# Redesigning an antibody against a Bacteroidota carrier domain

The target is a carrier domain-containing protein from a Bacteroidota bacterium: MSDKLKIEEALFAYVKENTYKETDSLTADTMLFVEGIFDSMGFALLLDHLEEAFGVSPDDDDLVEENFESINAIVAFIEKKRLSDS

The binder is an antibody Fv, a heavy and a light variable domain, and this is the starting design: VH: QVQLVQSGAEVKKPGASVKVSCKASGYTFTKSKMSWVRQAPGQGIEWMGWIRPDNGETNYAQKVQGRVTMTTDRSTSTAYMDLRSLRSDDTAVYYCAREAPDRNGGRRRLSAMGVWGQGTTVTVSS VL: DVVMTQSPLSLPVTLGQPASISCRSSQSDLTIVEQMLINWFQQRPGQSPRRLIYKLYYRDSGVPDRFSGSGSGTDFTLKISRVEAEDVGFYYCMQSLDGLYTFGGGTKVEIK

Folding the sequences together gives this model.
């Protein structure tokens, strides 16, 4: 429970620092790709960040929009991946 | 070190079947999808399908659907590709290729076809 | 079914000069995540293919930094910043989409 909130807060900080888009209205449900917060290079850097900050290394099968489209999705993915990798 | 060692060359007649083996070593066999591809003489690479060793799930290319069966034997860390009803245009080098870690130094992020077998030549002629 | 179209089919290059190989997906509505699932393979004469680039941008282990991948939408590129003699051979793009893998037709790189 508290780990989920720590992950969410870290992701909010990361997104705010790593986009050219205005983030005053950013929420955990904001559609990061649809709203242009990340493009393909931004997504590649996000994947590097997930590995560095959370020890999570997505496989090719993990690379579906559902897993990364919002902060909520990424939090859920991190939690799921940690369970399967342990 | 990671290796994929394939069975030897085969010569077959039209209508026969061939079963190519691919023995894996140097990693946990069940954690990586194994793909099979082929390359006809002077041609490009054609993907045939993959298998997940842990649960037996397969996905086959449309062109070979119905003629191919991919299996594994976890006790020997070996993948198999069985192609039936052979035709002369099945003459090719057949490769196995597995998902492999895609970074130096130890994260286990797997990406497709990072390690390849040496190839198995299958010749189909009358 | 996805078709991956490579160009050029044959690429004669001068040693030390840059080279560029293009690959285009027939699937026009790729998401940002799907655009990442592009891989590049090298096949030297007489050898098995080897992976060069995975996930659009990343060099595989042991691949020199003169190789780079890029692209967006449906158009993807492999670049060699300074071609060396050992770079001769065939290059293939591959897209992973919906659990299916699709190779491009290949590009032959040769020294002129």
């Amino acid at each position: 429970m508290s780990d989920k909130l720590k992950i969410e807060e870290a992701l909010f900080a990361y997104v705010k620092e790593n986009t050219y888009k205005e983030t005053d209205s950013l929420t955990a449900d904001t559609m990061l790709f649809v709203e242009g917060i990340f493009d393909s290079m931004g997504f590649a850097l996000l994947l590097d960040h997930l590995e560095e900050a959370f020890g999570v290394s997505p496989d090719d099968d993990d690379l579906v929009e559902e897993n990364f489209e919002s902060i909520n999705a990424i939090v859920a993915f991190i939690e799921k991946k940690r369970l399967s990798d342990s | 070190q990671v290796q994929l060692v394939q069975s030897g060359a085969e010569v077959k007649k039209p209508g026969a079947s061939v079963k190519v083996s691919c023995k894996a070593s140097g990693y946990t066999f069940t954690k990586s999808k194994m793909s099979w591809v082929r390359q006809a003489p002077g041609q490009g690479i054609e993907w045939m399908g993959w298998i997940r060793p842990d649960n037996g799930e397969t996905n086959y290319a449309q062109k070979v659907q119905g003629r191919v069966t991919m299996t594994t034997d976890r006790s020997t860390s070996t993948a198999y590709m069985d192609l039936r009803s052979l035709r002369s245009d099945d003459t090719a080098v057949y490769y196995c290729a597995r998902e492999a870690p895609d970074r130096n130094g130890g994260r286990r992020r797997l990406s497709a076809m990072g390690v390849w077998g040496q190839g198995t030549t299958v010749t189909v002629s009358s | 079914d996805v078709v991956m179209t490579q160009s050029p089919l044959s690429l004669p290059v001068t040693l030390g000069q840059p080279a560029s190989i293009s690959c285009r997906s027939s699937q026009s509505d790729l998401t940002i995540v799907e655009q990442m699932l592009i891989n590049w393979f090298q096949q030297r004469p007489g050898q098995s293919p080897r992976r060069l680039i995975y996930k659009l941008y990343y060099r595989d282990s042991g691949v020199p930094d003169r190789f780079s991948g890029s692209g967006s939408g449906t158009d993807f590129t492999l670049k060699i910043s300074r071609v060396e003699a050992e770079d001769v051979g065939f290059y293939y793009c591959m897209q992973s989409l919906d659990g299916l893998y699709t190779f491009g037709g290949g590009t032959k790189v040769e020294i002129k």

Carrier domains are small helical proteins that ferry chemical intermediates on a flexible arm attached to a conserved serine. The site has two characters. One part is acidic, with target residues D48, E51, D59, D60, D61 and E65. The other is greasy, built from F33, M41, F43, A44, L47 and L63, with S40 at its edge.

In the starting model, the heavy chain faces the acids: K33 and R52 form salt bridges with D61, while R103, R107 and R109 reach D48 or E51. The light chain covers the greasy part with I32, V33, M36 and L37, and its Y57 and Y58 add hydrogen bonds.

Every structure here is modelled, and every verdict on binding comes from a computed score of the interface, not an experiment. Residue numbers count straight along each chain. Each mutant is built on the working design, which changes only when a mutant is predicted to be better.

## Light M36R

Light M36 sits in CDR-L1, against the target's F43 and A44. True or false: M36R would cost the binder some of its predicted binding to the target.

True, and the predicted loss is large. The model can't place R36 with confidence. The likely reason is that a charged side chain is a poor match for a greasy surface. The working design keeps M36.

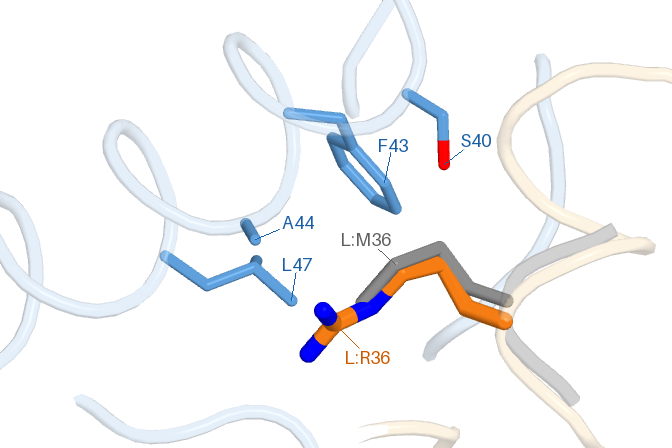
Light M36R, with the old side chain in gray, the new one in orange and target residues including F43, A44 and L47 in blue. Each close-up shows one of several predicted models, with close polar atoms joined by dashes; the description keeps to bonds found in a majority of the models.

## Heavy R109Y + light L37F

Heavy R109, in CDR-H3, forms salt bridges with D48 and E51 and lies against S57 and P58. Light L37, in CDR-L1, touches D60 and L63. Is the R109Y + L37F mutant expected to keep, gain or lose binding?

It is likely to lose binding. Neither new side chain gets a reliable position. Tyrosine can't replace arginine's positive charge beside those acids, which may matter, but the two mutations can't be separated here. Neither is kept.

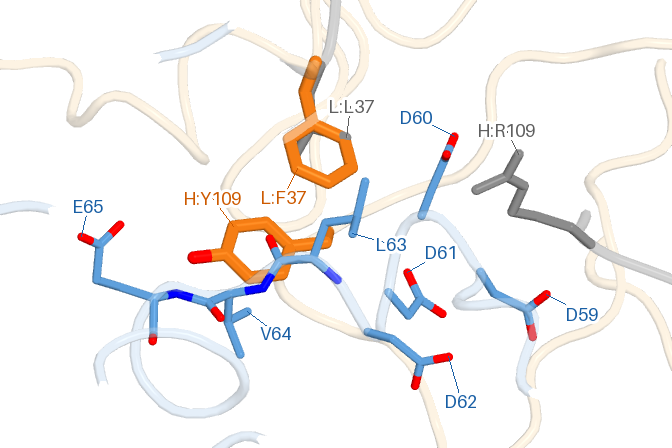
Heavy R109Y and light L37F, laid onto the earlier design's pose, near target residues D59, D60 and L63.

## Heavy R103H

Heavy R103 is another CDR-H3 arginine with salt bridges to D48 and E51. So if we introduce R103H, does predicted binding go down?

No, it goes up. Oddly, H103 settles into no steady contact with the target, so the model gives up two salt bridges and still comes out ahead. The contacts don't explain why. R103H joins the working design.

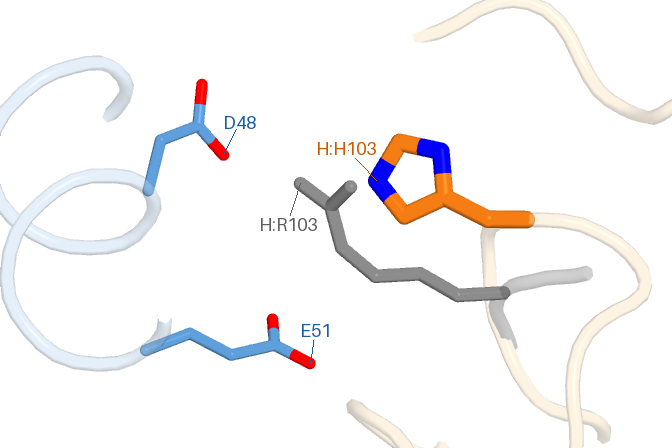
Heavy R103H beside target residues D48 and E51.

## Light M36F

Back to light M36 and its contacts with F43 and A44. What does M36F do to the predicted affinity?

It leaves it about where it was. F36 keeps both contacts and adds L47 and L63, but its neighbors slip: V33 loses F33, L37 loses D60 and Y58 loses D48. The gains and losses plausibly cancel. M36 stays.

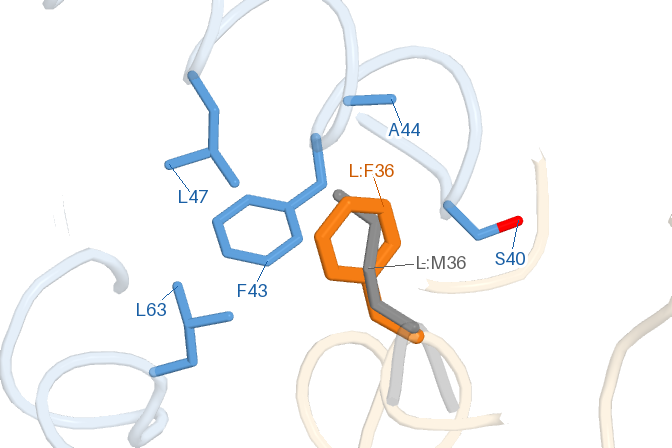
Light M36F among target residues F43, A44, L47 and L63.

## Light M36W

Here the same methionine, resting on F43 and A44, is swapped for the largest aromatic residue. True or false: M36W would cost the binder some of its predicted binding.

True, binding is predicted to drop. W36 reaches the same four residues F36 did: F43, A44, L47 and L63. Elsewhere, heavy K33 trades its salt bridge with D61 for one with D60, and heavy R109 loses E51. Tryptophan's extra bulk may be what disturbs the fit. M36 stays.

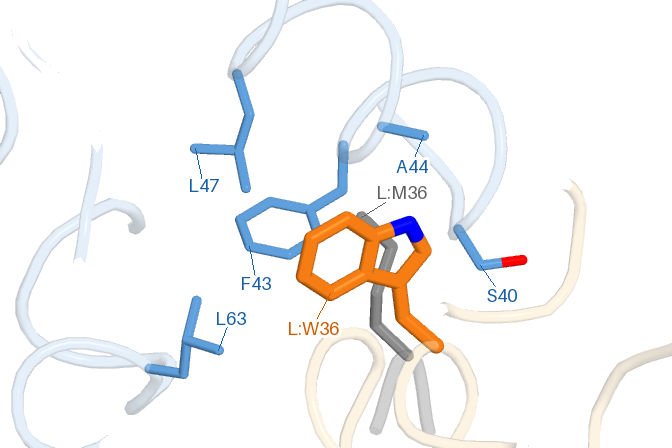
Light M36W among target residues F43, A44, L47 and L63.

## Heavy S111N + light M36Y

Heavy S111, in CDR-H3, only grazes D60, and light M36 covers F43 and A44. Is the S111N + M36Y mutant expected to keep, gain or lose binding?

It is likely to keep it, at about the same level. Y36 spreads over F43, A44, L47 and L63, while N111 finds no steady contact. Heavy K33 loses its salt bridge with D61, which may offset the wider aromatic contact. Neither mutation is kept.

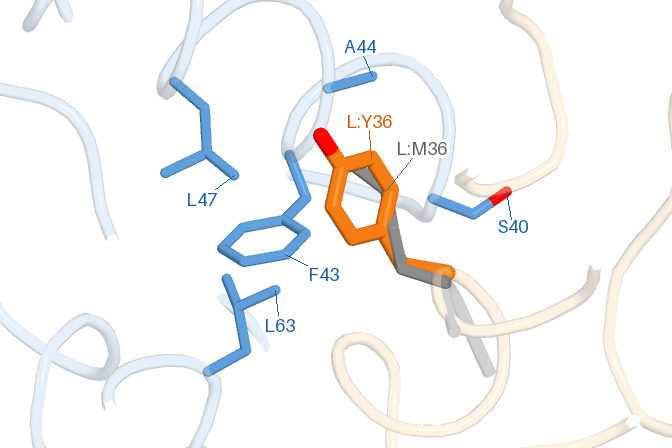
Light M36Y among target residues F43, A44, L47 and L63.

## Heavy S111N + light T31I

S111N returns with a new partner. Light T31, in CDR-L1, hydrogen-bonds to E65 and rests against it. So if we introduce S111N + T31I, does predicted binding go down?

Yes, it drops. I31 still leans on E65 but can't hydrogen-bond through its side chain, a likely handicap beside an acid. N111 merely brushes D60, and its share of the loss is unknown. Both mutations are dropped.

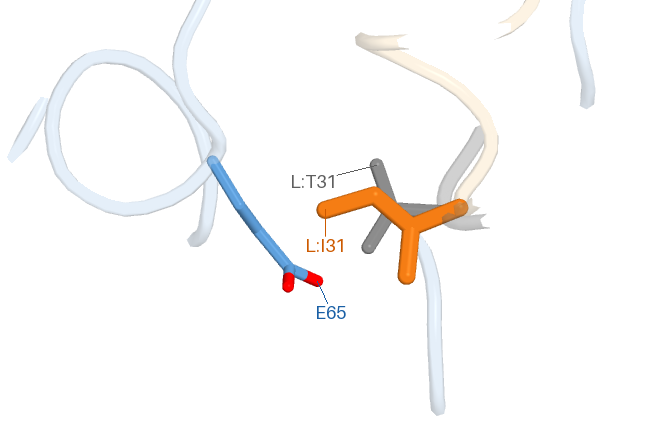
Light T31I beside target residue E65.

## Heavy L110F + light V33I

Heavy L110, in CDR-H3, covers D59 and shares a backbone hydrogen bond with D60. Light V33, in CDR-L1, touches F33, F43, L63, V64 and E65. What does the L110F + V33I mutant do to the predicted affinity?

It raises it. I33 keeps all of V33's contacts, and F110 now lies against D60 and L63. The whole pose shifts: heavy R108 and R109 form salt bridges with E65 and D60, while K33 and R52 let go of D61. Extra greasy surface probably helps, though the pair can't be split. Both mutations join the working design.

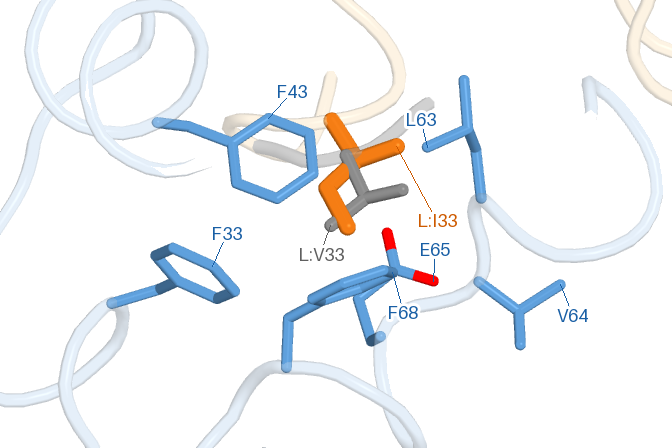
Light V33I among target residues F33, F43, L63, V64 and E65.

## Heavy F110N + light T31N

Heavy F110 touches D60 and L63, with a backbone hydrogen bond to D60. Light T31 still hydrogen-bonds to E65. True or false: F110N + T31N would cost the binder some of its predicted binding.

True, and the predicted loss is large. N110 only skims D59 and D60, and N31 does little more at E65. The pose moves again, and the salt bridges from R108 and R109 vanish. Asparagine is too polar to replace phenylalanine's contact with L63, a probable part of the loss. The working design keeps F110 and T31.

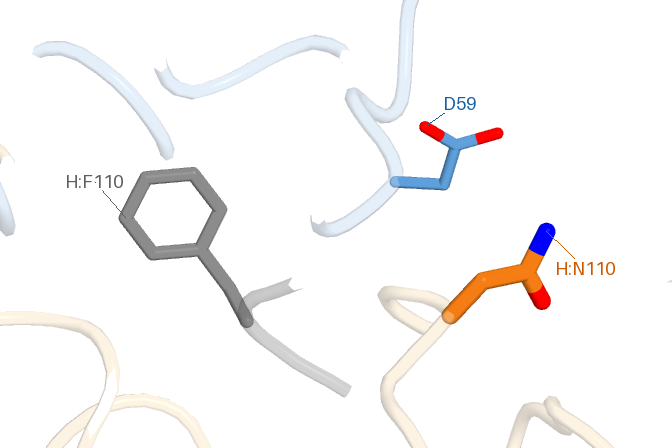
Heavy F110N near target residue D59, with the old binder laid onto the new pose.

## Light M36F, on the current design

The working design has changed since M36F was first tried, though M36 still meets F43 and A44. Is M36F now expected to keep, gain or lose binding?

It is likely to lose binding. F36 adds S40 to its contacts, but I33 loses F33 and Y58 loses A44. Perhaps the larger ring crowds its neighbors. M36 stays once more.

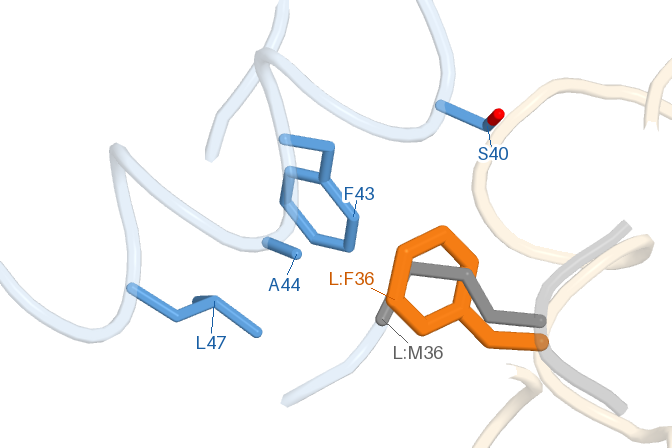
Light M36F in the updated design, near target residues S40, F43, A44 and L47.

## Heavy N104M + light Y57Q

Heavy N104, in CDR-H3, just grazes D61. Light Y57, in CDR-L2, does much more: it touches S40, M41 and A44, and its side chain hydrogen-bonds to S40 and to the backbone of M41. So if we introduce N104M + Y57Q, does predicted binding go down?

Yes, it drops a long way. Neither new side chain can be placed with confidence. Glutamine lacks tyrosine's aromatic ring, a plausible cost at Y57's spot, but N104M may contribute too. Neither is kept.

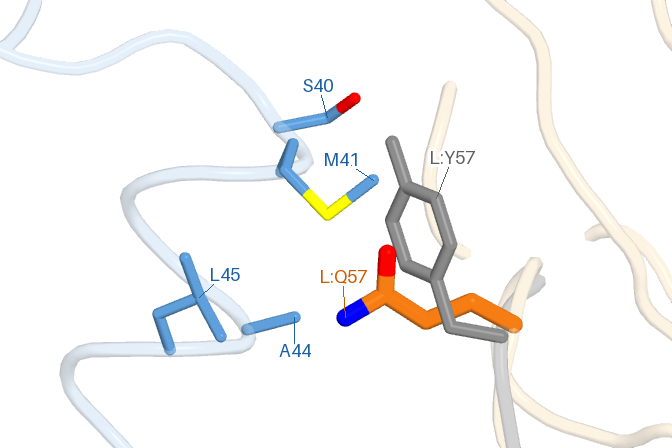
Light Y57Q near target residues S40, M41 and A44, laid onto the earlier design's pose.

## Light M36F + Y58F

Light M36 meets F43 and A44. Nearby in CDR-L2, Y58 touches A44 and D48, with side-chain hydrogen bonds to D48 and to the backbone of A44. What does changing both to phenylalanine do to the predicted affinity?

It raises it. F36 covers S40, F43, A44 and L47, and F58 covers A44, L47 and D48, giving up Y58's hydrogen bonds. The pose shifts, and heavy K33 and R52 regain their salt bridges with D61. M36F alone was predicted to hurt this same design, so its benefit seems to depend on Y58F, which was never tested alone. Both join the working design.

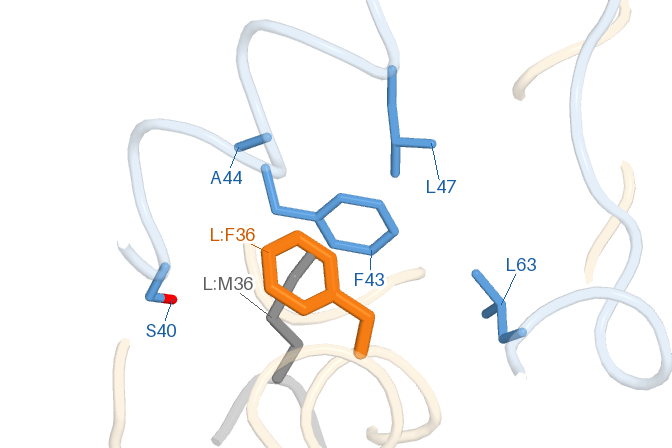
Light M36F, from the M36F + Y58F mutant, among target residues F43, A44, L47 and L63.

## Heavy K31T + light L56N

Heavy K31, in CDR-H1, has no steady contact with the target, and light L56, in CDR-L2, only brushes S40. True or false: K31T + L56N would cost the binder some of its predicted binding.

True, and by a wide margin. Neither replacement makes a steady contact, while light I33 loses F33, F36 loses S40 and L37 loses D60. Losing K31's positive charge opposite an acidic target may contribute, but the contacts don't settle it. Both are dropped.

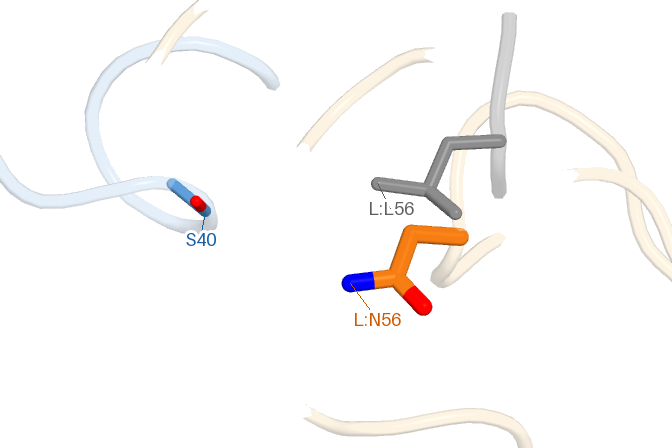
Light L56N beside target residue S40.

## Light F36V + L56W

Light F36 now covers S40, F43, A44 and L47, while L56 brushes S40. Is the F36V + L56W mutant expected to keep, gain or lose binding?

It is likely to lose a great deal. W56 gains S40, M41 and A44, but the smaller V36 no longer reaches A44 or L47. Y57's hydrogen bond to S40 also goes. The new tryptophan apparently can't make up for these losses. F36 and L56 stay.

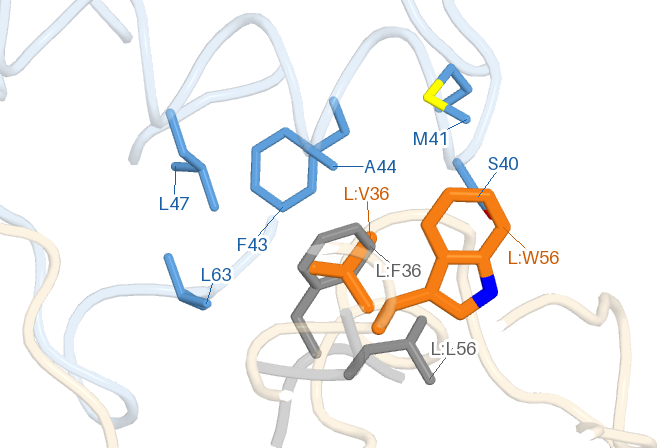
Light F36V and L56W among target residues S40, M41, F43, A44 and L47.

## Heavy R109G

In the current pose, heavy R109 has no steady contact with the target. So if we introduce R109G, does predicted binding go down?

Yes, sharply. G109 barely meets D60, the pose shifts, and K33 and R52 both lose their salt bridges with D61. Glycine removes a positive charge and makes the loop more flexible, and either could be to blame. R109 stays.

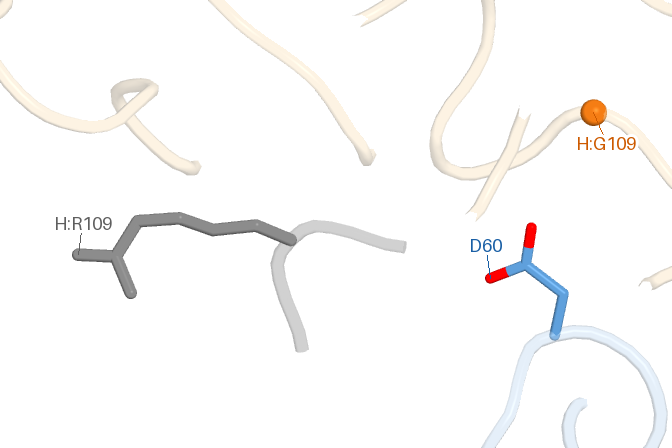
Heavy R109G near target residue D60, with the old binder laid onto the new pose.

## Heavy R52Y + G105S

Heavy R52, in CDR-H2, forms a salt bridge with D61. G105, in CDR-H3, has no steady contact. What does R52Y + G105S do to the predicted affinity?

It leaves it roughly alone. Y52 and S105 both lack steady contacts, but heavy R107 picks up a salt bridge with D48 and R109 moves against D48. Those arginines may compensate for the lost charge. Neither mutation is kept.

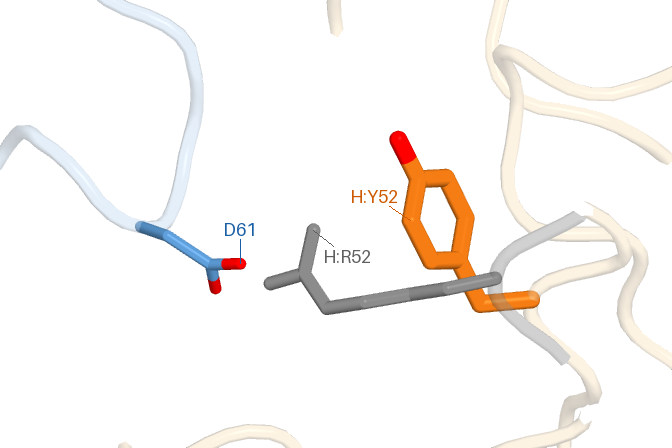
Heavy R52Y near target residue D61.

## The final design

The best design carries heavy R103H and L110F with light V33I, M36F and Y58F, and is predicted to bind far better than the start: VH: QVQLVQSGAEVKKPGASVKVSCKASGYTFTKSKMSWVRQAPGQGIEWMGWIRPDNGETNYAQKVQGRVTMTTDRSTSTAYMDLRSLRSDDTAVYYCAREAPDHNGGRRRFSAMGVWGQGTTVTVSS VL: DVVMTQSPLSLPVTLGQPASISCRSSQSDLTIIEQFLINWFQQRPGQSPRRLIYKLYFRDSGVPDRFSGSGSGTDFTLKISRVEAEDVGFYYCMQSLDGLYTFGGGTKVEIK

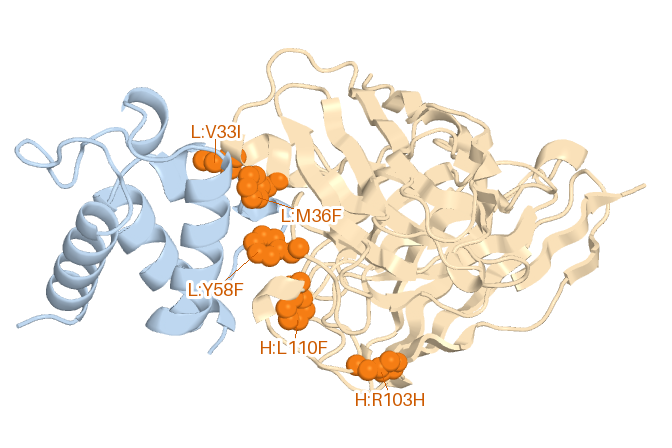
The whole final complex, with the target in pale blue, the binder in pale orange and the side chains that differ from the start as orange spheres.

## What this target wants from a binder

The predictions favor a light chain that is greasy and well fitted. Position 36 suits phenylalanine, but only alongside F58. Arginine there looks very poor, tryptophan too large, and valine, tested with L56W, too small. Isoleucine at 33 and phenylalanine at heavy 110 arrived together, so they share the credit. Y57 and T31 look worth keeping for their contacts with S40 and E65, although their replacements were only tested in pairs.

Facing the acids, the heavy chain needs positive charge, but not at every position. R109 appears important even without a steady contact. K33 bridges D61 in the final model, and R52 does too, yet R52 could be replaced, alongside G105S, at little predicted cost. R103 was better as histidine, for reasons the contacts don't show.

What to avoid is a charge against the F43 and A44 surface, a small polar residue at heavy 110, and judging any mutation apart from its neighbors: M36F went from neutral to harmful to part of a winning pair as the design around it changed.